Q: The target is a DUF1937 domain-containing protein from Desulfovibrionaceae: MVRRIYLASPYTSPDEIQCICRYGQVCLMTAQLLREGHLVFSPIAHSHPLAGYGLPVEFEFWQRHCLSFLETWATDLWVLTLWGWEDSRGVNAEIEFARQRGLPVSLINLLGQTEPYHV

The starting binder is a nanobody (VHH): QVQLVESGGGLVQAGGSLRLSCAASGRTDGILLMGWFRQAPGKEREFVAVVFWNMELKDYAHSVKGRFTISRDNAKNTVYLQMNSLKPEDTAVYYCAVFQFSDSDQPSTYWGQGTQVTVSS

Predicted complex (target, then binder):
């Protein structure tokens, strides 16, 4: 069965360089998973390049847009465990959404190793 | 600690070009990305360009895209900024930055001393 993976990852930081680093790291993981034949949506890989086109910066705008993919398309929520992911407002909201809907949640590290996440 | 040494700044007429260099030395075994920020008098420091150290990904501020090119030489731990079609608005102190792991599990940003770029009209 082909998985449809919503790949959650942290982004927002007071350090702009960390935001850029987080974007690049999830792009690398997204590309690797696509190469392996997975279907992957990364909210950060999707939204970061769009920020320069005059879109709203509010958390609620991006959360509503991206959660529509988690609600209607995804079969799995995977969380890329970049430093600080446990404190991410966006990641925690996505985990809670998945818990309420009974969607499987897994953690994935930068080496591509996965493990189930029991909420 | 990592040390960053910038070079290549100077005075140039509008429409001209400059190439900045930044060499990292000391503890460099954890570089995730390097790049450039700039600060004009009375303004906040702003992003210019970054390059990722171990992947083919670059990012630019909208105001410099198409005019500036960032590149890297991993063997020399050096990042370069080729600045073409310079405008007076590009006048600033340009800072090299590195984002890396060092002695801790938490990556941090380290800054160079800055190099002045002045573009005369």
């Amino acid at each position: 069965m082909v998985r449809r993976i919503y790949l959650a990852s942290p982004y927002t930081s007071p350090d702009e360089i960390q935001c850029i680093c987080r974007y690049g790291q999830v792009c690398l993981m997204t590309a690797q998973l696509l190469r392996e034949g997975h279907l992957v949506f990364s909210p950060i890989a999707h939204s970061h390049p769009l920020a320069g086109y005059g879109l709203p910066v509010e958390f609620e705008f991006w959360q509503r847009h991206c959660l529509s993919f988690l609600e209607t398309w995804a079969t799995d929520l995977w969380v890329l465990t970049l430093w600080g992911w446990e404190d991410s407002r966006g990641v925690n909201a996505e985990i809670e959404f998945a818990r309420q809907r009974g969607l499987p949640v897994s953690l994935i590290n930068l080496l591509g190793q996965t493990e189930p996440y029991h909420v | 600690q990592v040390q960053l040494v910038e070079s290549g700044g100077g005075l140039v007429q509008a429409g001209g070009s400059l190439r900045l260099s930044c060499a990292a030395s000391g503890r460099t075994d954890g570089i995730l990305l390097m790049g450039w920020f700039r600060q004009a008098p009375g303004k906040e420091r702003e992003f210019v360009a970054v390059v990722f150290w171990n992947m083919e990904l670059k990012d630019y501020a909208h105001s410099v895209k198409g005019r500036f090119t960032i590149s890297r030489d991993n063997a020399k731990n050096t990042v370069y900024l080729q600045m073409n079609s310079l405008k007076p608005e590009d006048t600033a102190v340009y800072y090299c930055a590195v984002f890396q792991f060092s002695d801790s599990d938490q990556p941090s940003t380290y800054w160079g001393q800055g190099t002045q770029v002045t573009v005369s009209s």

Where do they meet?

A: Mainly along a target helix bearing Ile17, Ile20, Cys21, Gly24 and Leu28, with Asp15, His48 and Trp83 nearby. The nanobody, numbered sequentially here, uses all three CDR loops and some framework, mostly through hydrophobic side chains. All structures and binding outcomes here are computed estimates, not measurements.

Q: Does F52L improve or worsen predicted binding?

A: It worsens it, so the starting design remains the current lead. In CDR2, Phe52 rests against the target's Ile20, Cys21 and Gly24. The variant cannot be placed reliably, so leucine's contacts are unknown.

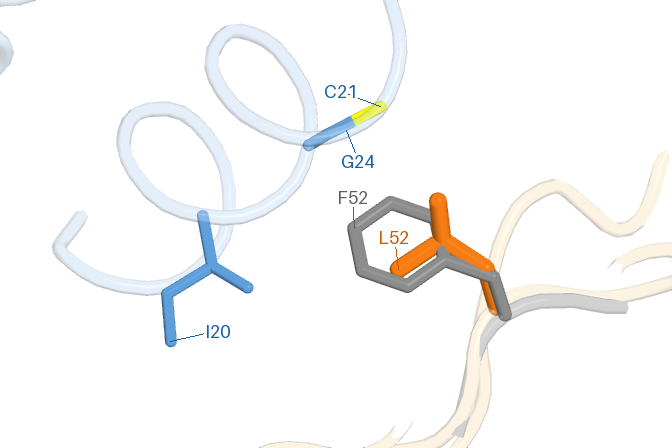
F52L laid onto the earlier pose near target Ile20, Cys21 and Gly24, with the old side chain gray, the new one orange and target residues blue. These views use one predicted model apiece and draw its polar contacts as dashes; the text goes by what most predictions agree on, which may be fewer bonds.

Q: Does D59E represent an improvement?

A: Yes, a predicted improvement, and it becomes the current lead. Glu59 keeps aspartate's hydrogen bond to target His48 and adds packing against target Ile20 and Tyr23, probably through its longer reach.

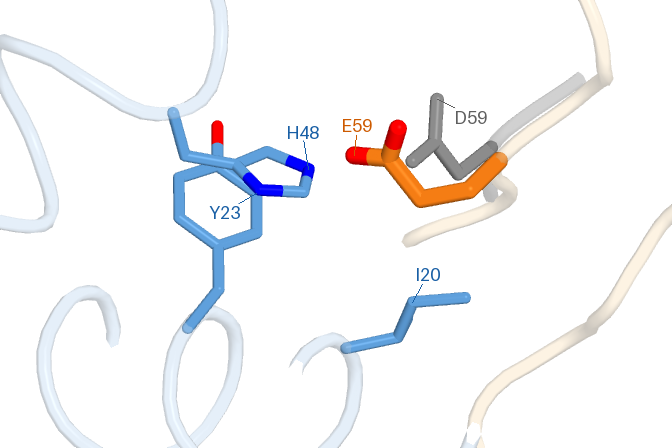
D59E with target Ile20, Tyr23 and His48.

Q: What is the binding consequence of L57W?

A: Greatly enhanced binding is predicted, and the edit is kept. Leu57 in CDR2 only grazes target Tyr23 and Gly24, whereas Trp57 covers both, plus Ile20 and Leu28. Glycine has no side chain, so it plausibly leaves a hollow that suits a broad ring.

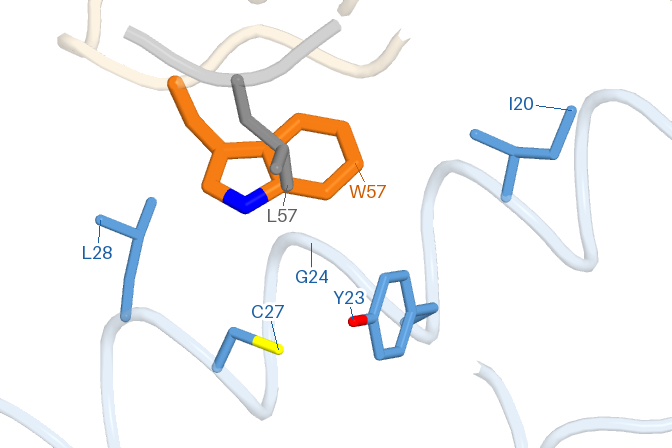
L57W with target Ile20, Tyr23, Gly24 and Leu28.

Q: Is binding increased, decreased or unchanged with F52Y?

A: Sharply decreased, in the prediction. Tyr52 hydrogen-bonds to the target backbone at Cys21, Gly24 and Gln25, but loses phenylalanine's contact with Leu28. The binder's Trp57 also leaves target Ile20 and Leu28, suggesting that accommodating the hydroxyl costs valuable packing.

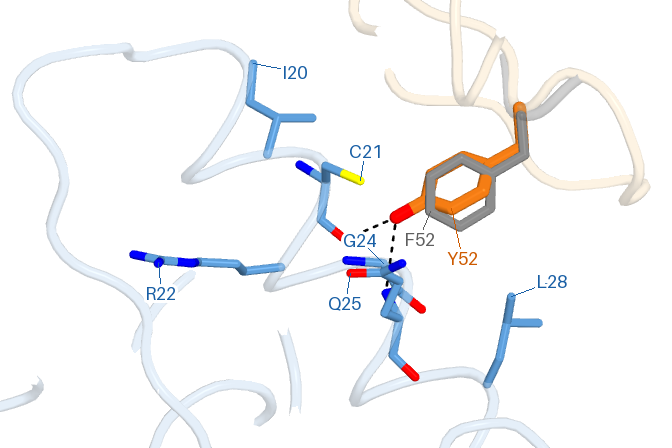
F52Y with target Cys21, Gly24, Gln25 and Leu28.

Q: Does T109S help or hurt?

A: It hurts predicted binding. Thr109 in CDR3 hydrogen-bonds to target Asp15 and lies against Ile17. Serine holds neither contact and the binder shifts, so threonine's methyl group may help seat its hydroxyl.

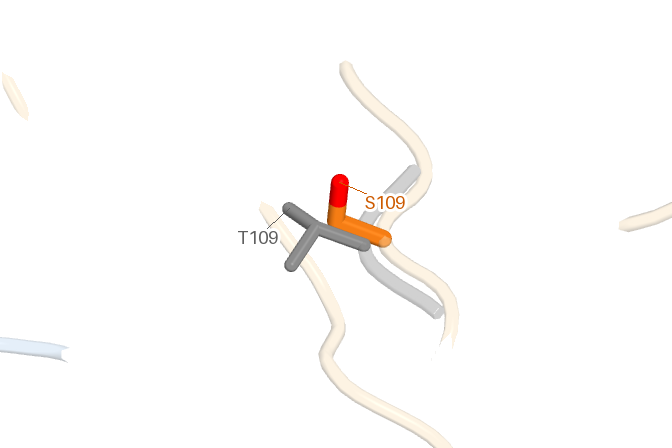
T109S, with the old binder laid onto the new pose.

Q: Is E59Q an improvement?

A: No, modelled binding is about the same, and Glu59 stays. In the current lead it only brushes target Tyr23 and His48, while glutamine packs against Tyr23. The negative charge seems to matter little.

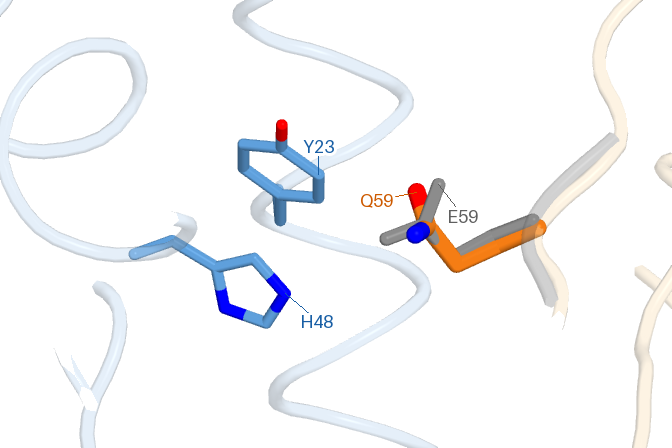
E59Q with target Tyr23 and His48.

Q: What does T109P do to binding?

A: It is predicted to reduce it. Proline, which has no hydroxyl, loses threonine's contacts with target Asp15 and Ile17. The pose moves, drawing the binder's Phe52 away from target Cys21 and Gln25.

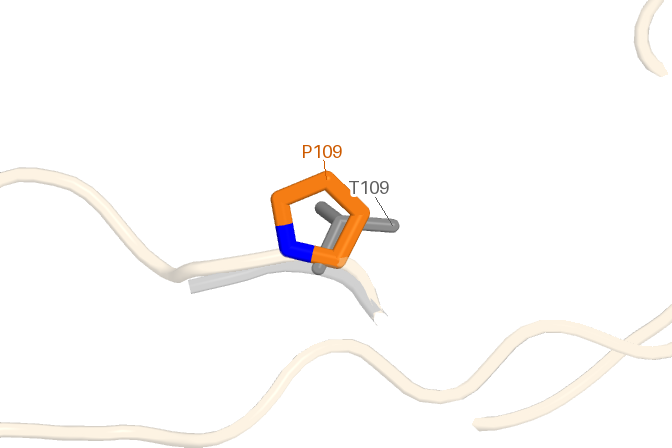
T109P, with the old binder laid onto the new pose.

Q: How would you classify the effect of F52L/F99L?

A: Predicted binding is increased, and both edits enter the current lead. Leu52 keeps target Cys21 and Gly24 but gives up Gln25 and Leu28. In CDR3, Leu99 retains target Ile17, Gln18 and Cys21 and adds Trp83. The binder's Leu32 also reaches that tryptophan, and its Pro107 backbone hydrogen-bonds to target Gln18. F52L alone fares worse in the starting design, but the background differs, so neither edit can take sole credit.

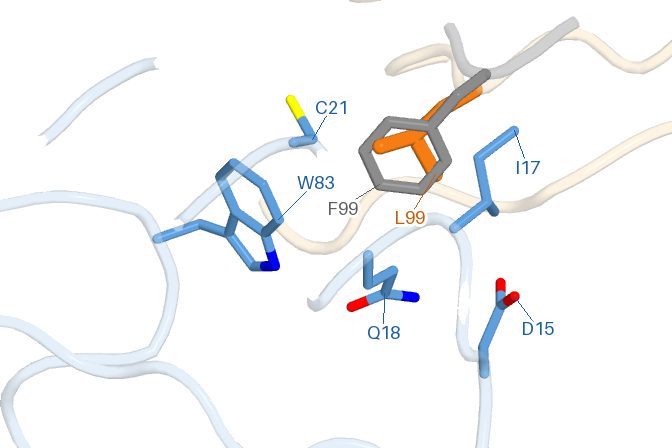
F99L with target Ile17, Gln18, Cys21 and Trp83.

Q: Does E59I/P107S improve or worsen binding?

A: It worsens predicted binding. Ile59 sits more firmly on target Tyr23 than glutamate does. Ser107 still hydrogen-bonds to target Gln18 but lacks proline's contact with Trp83, which the binder's Leu32 and Leu99 also lose. That may be the cost, though the edits are not separated.

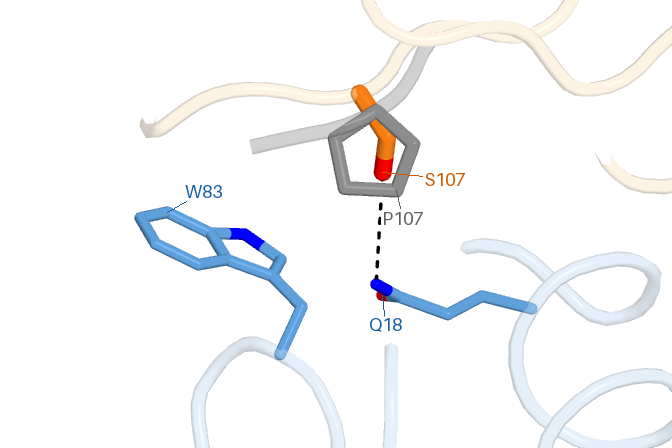
P107S with target Gln18 and Trp83.

Q: Is L52P an improvement?

A: No, a large predicted regression. Leucine's contacts with target Cys21 and Gly24 vanish, and the binder's Leu32 and Leu99 come off target Trp83. Proline's constrained backbone may also distort CDR2.

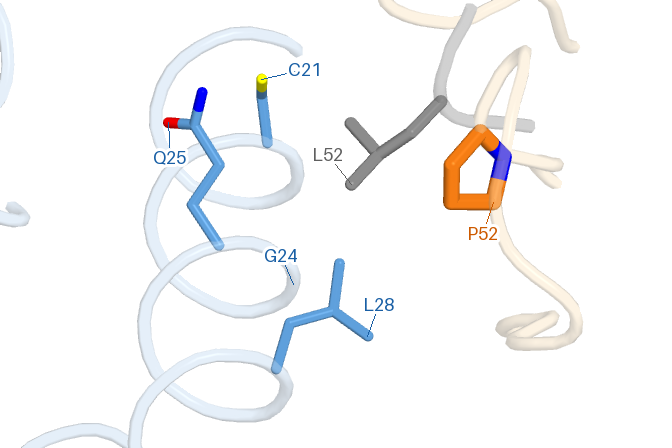
L52P with target Cys21, Gly24, Gln25 and Leu28.

Q: How would you summarise A97Y/P107Y?

A: Much reduced binding is expected. Tyr97 presses on target Ile17, which alanine scarcely reaches. Tyr107 contacts target Gln18 and Trp83 but lacks proline's backbone hydrogen bond. Binder residues Leu32, Trp57 and Leu99 all lose some packing, suggesting crowding by one or both rings.

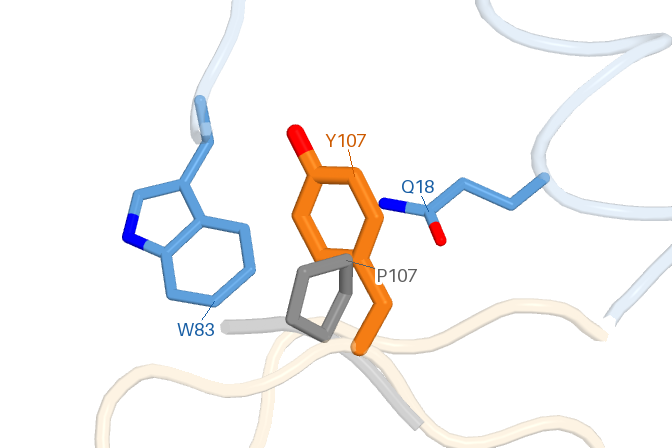
P107Y with target Gln18 and Trp83.

Q: Is binding increased, decreased or unchanged with V50I/L99I?

A: Greatly decreased, as modelled. Ile50 packs against target Ile20, which valine only skims, but Ile99 loses leucine's reach to target Trp83. The binder's Leu32 loses that contact too, and its Pro107 no longer bonds to target Gln18. Isoleucine's branching near the backbone may fit poorly at 99, though either edit could be responsible.

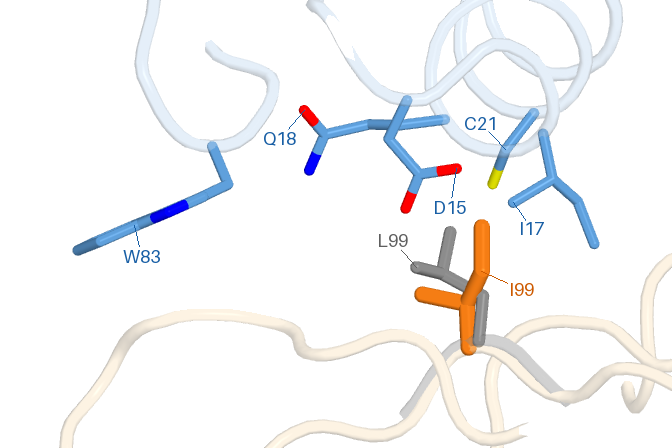
L99I with target Ile17, Gln18, Cys21 and Trp83.

Q: Does L52V help or hurt?

A: It hurts computed binding. Leucine touches target Cys21 and Gly24, while valine makes no lasting contact, probably because it is too short.

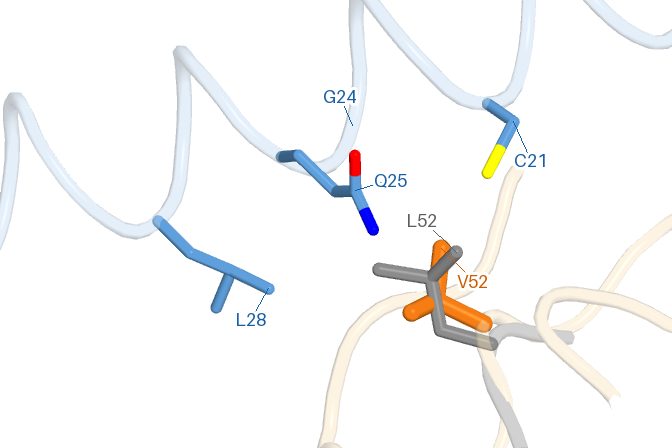
L52V with target Cys21, Gly24, Gln25 and Leu28.

Q: Does W57F represent an improvement?

A: No, predicted binding is neither clearly better nor worse, so Trp57 stays. Phenylalanine keeps target Tyr23, Gly24 and Leu28 and trades Ile20 for Cys27, while the binder's Glu59 picks up target Ile20. Either aromatic ring appears to cover this patch.

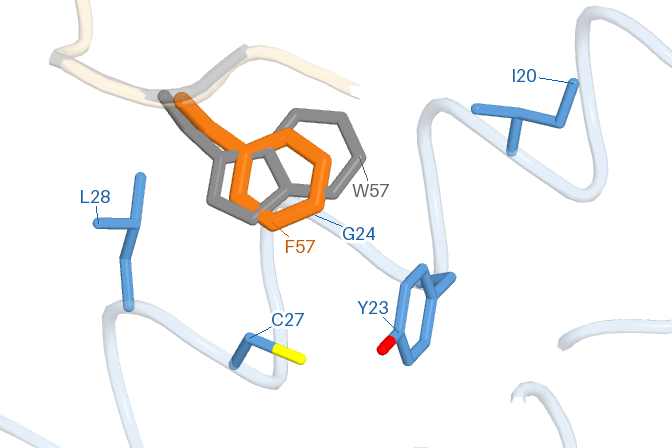
W57F with target Ile20, Tyr23, Gly24, Cys27 and Leu28.

Q: What is the consequence of V50Y?

A: Reduced binding is predicted. Unlike valine, Tyr50 lies firmly against target Ile20 and hydrogen-bonds to its backbone. However, the binder's Trp57 exchanges target Ile20 for Cys27. Phe57 does the same without penalty, so the contacts do not clearly explain this result.

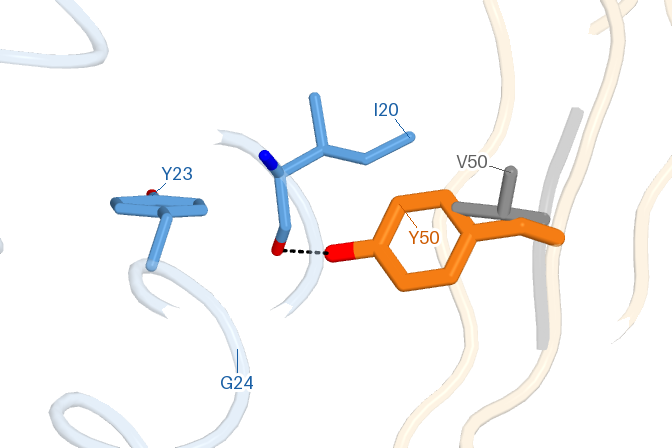
V50Y with target Ile20, Tyr23 and Gly24.

Q: How would you classify L32I/W57T?

A: Predicted binding is greatly decreased. In the current lead, Leu32 in CDR1 touches target Trp83 and binder Trp57 spans the helix, but the variant has no dependable pose to compare. Losing the ring is a plausible cause, though L32I may contribute.

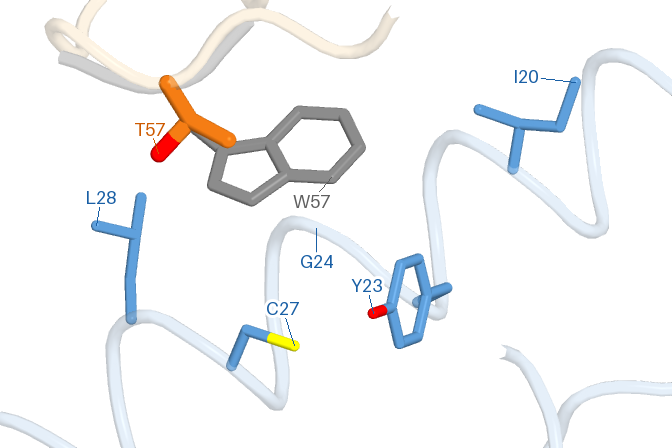
W57T laid onto the earlier pose near target Ile20, Tyr23, Gly24 and Leu28.

Q: Does P107M/T109R improve or worsen binding?

A: It worsens it, by prediction. Arg109 replaces threonine's hydrogen bond to target Asp15 with a salt bridge and keeps Ile17. Met107 stays on target Trp83 but loses the backbone bond to Gln18. The binder's Leu32, Leu52 and Leu99 also shed contacts, which the salt bridge apparently cannot offset.

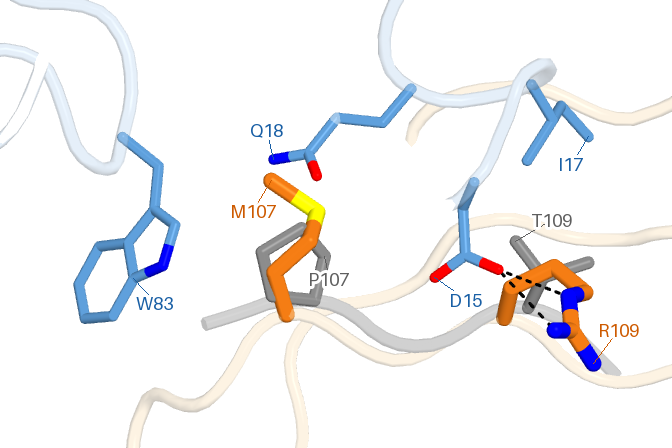
P107M/T109R with target Asp15, Ile17, Gln18 and Trp83.

Q: Which design is best overall?

A: The one carrying F52L/L57W/D59E/F99L. It is predicted to bind far better than the start, with a confidently modelled interface: QVQLVESGGGLVQAGGSLRLSCAASGRTDGILLMGWFRQAPGKEREFVAVVLWNMEWKEYAHSVKGRFTISRDNAKNTVYLQMNSLKPEDTAVYYCAVLQFSDSDQPSTYWGQGTQVTVSS

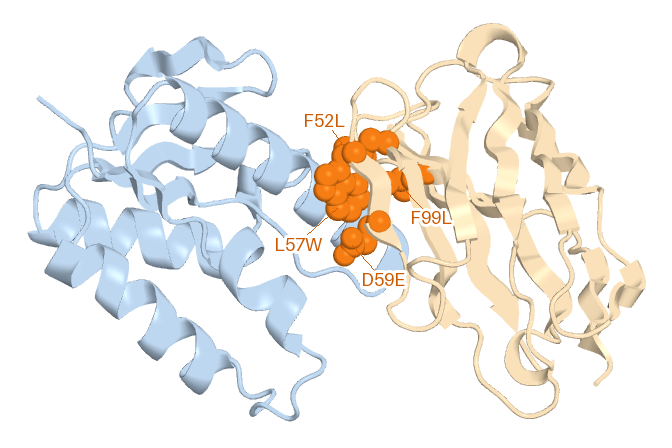
The final complex, with the target pale blue, the binder pale orange and side chains that differ from the start as orange spheres.

Q: What does this target want from a binder?

A: The predictions favor hydrophobic cover along its helix. That means an aromatic ring, tryptophan or phenylalanine, at binder position 57 over target Tyr23, Gly24 and Leu28. Position 52 needs enough nonpolar reach for target Cys21 and Gly24, as leucine provides in the design with Leu99. The binder's Leu33, Phe37, Phe47 and Met55 complete the cover, and position 59 accepts glutamate or glutamine.

They also favor binder Leu32, Leu99, Phe101 and Pro107 gathered around target Trp83, with hydrogen bonds from the Pro107 backbone to target Gln18 and from binder Thr109 to target Asp15.

They disfavor tyrosine at binder position 50 or 52, valine or proline at 52, and serine or proline at 109. Replacing Pro107 or Leu99, or putting threonine at 57, also looks risky, though that evidence comes from paired edits. A new hydrogen bond or salt bridge does not appear to pay here when existing packing is disturbed.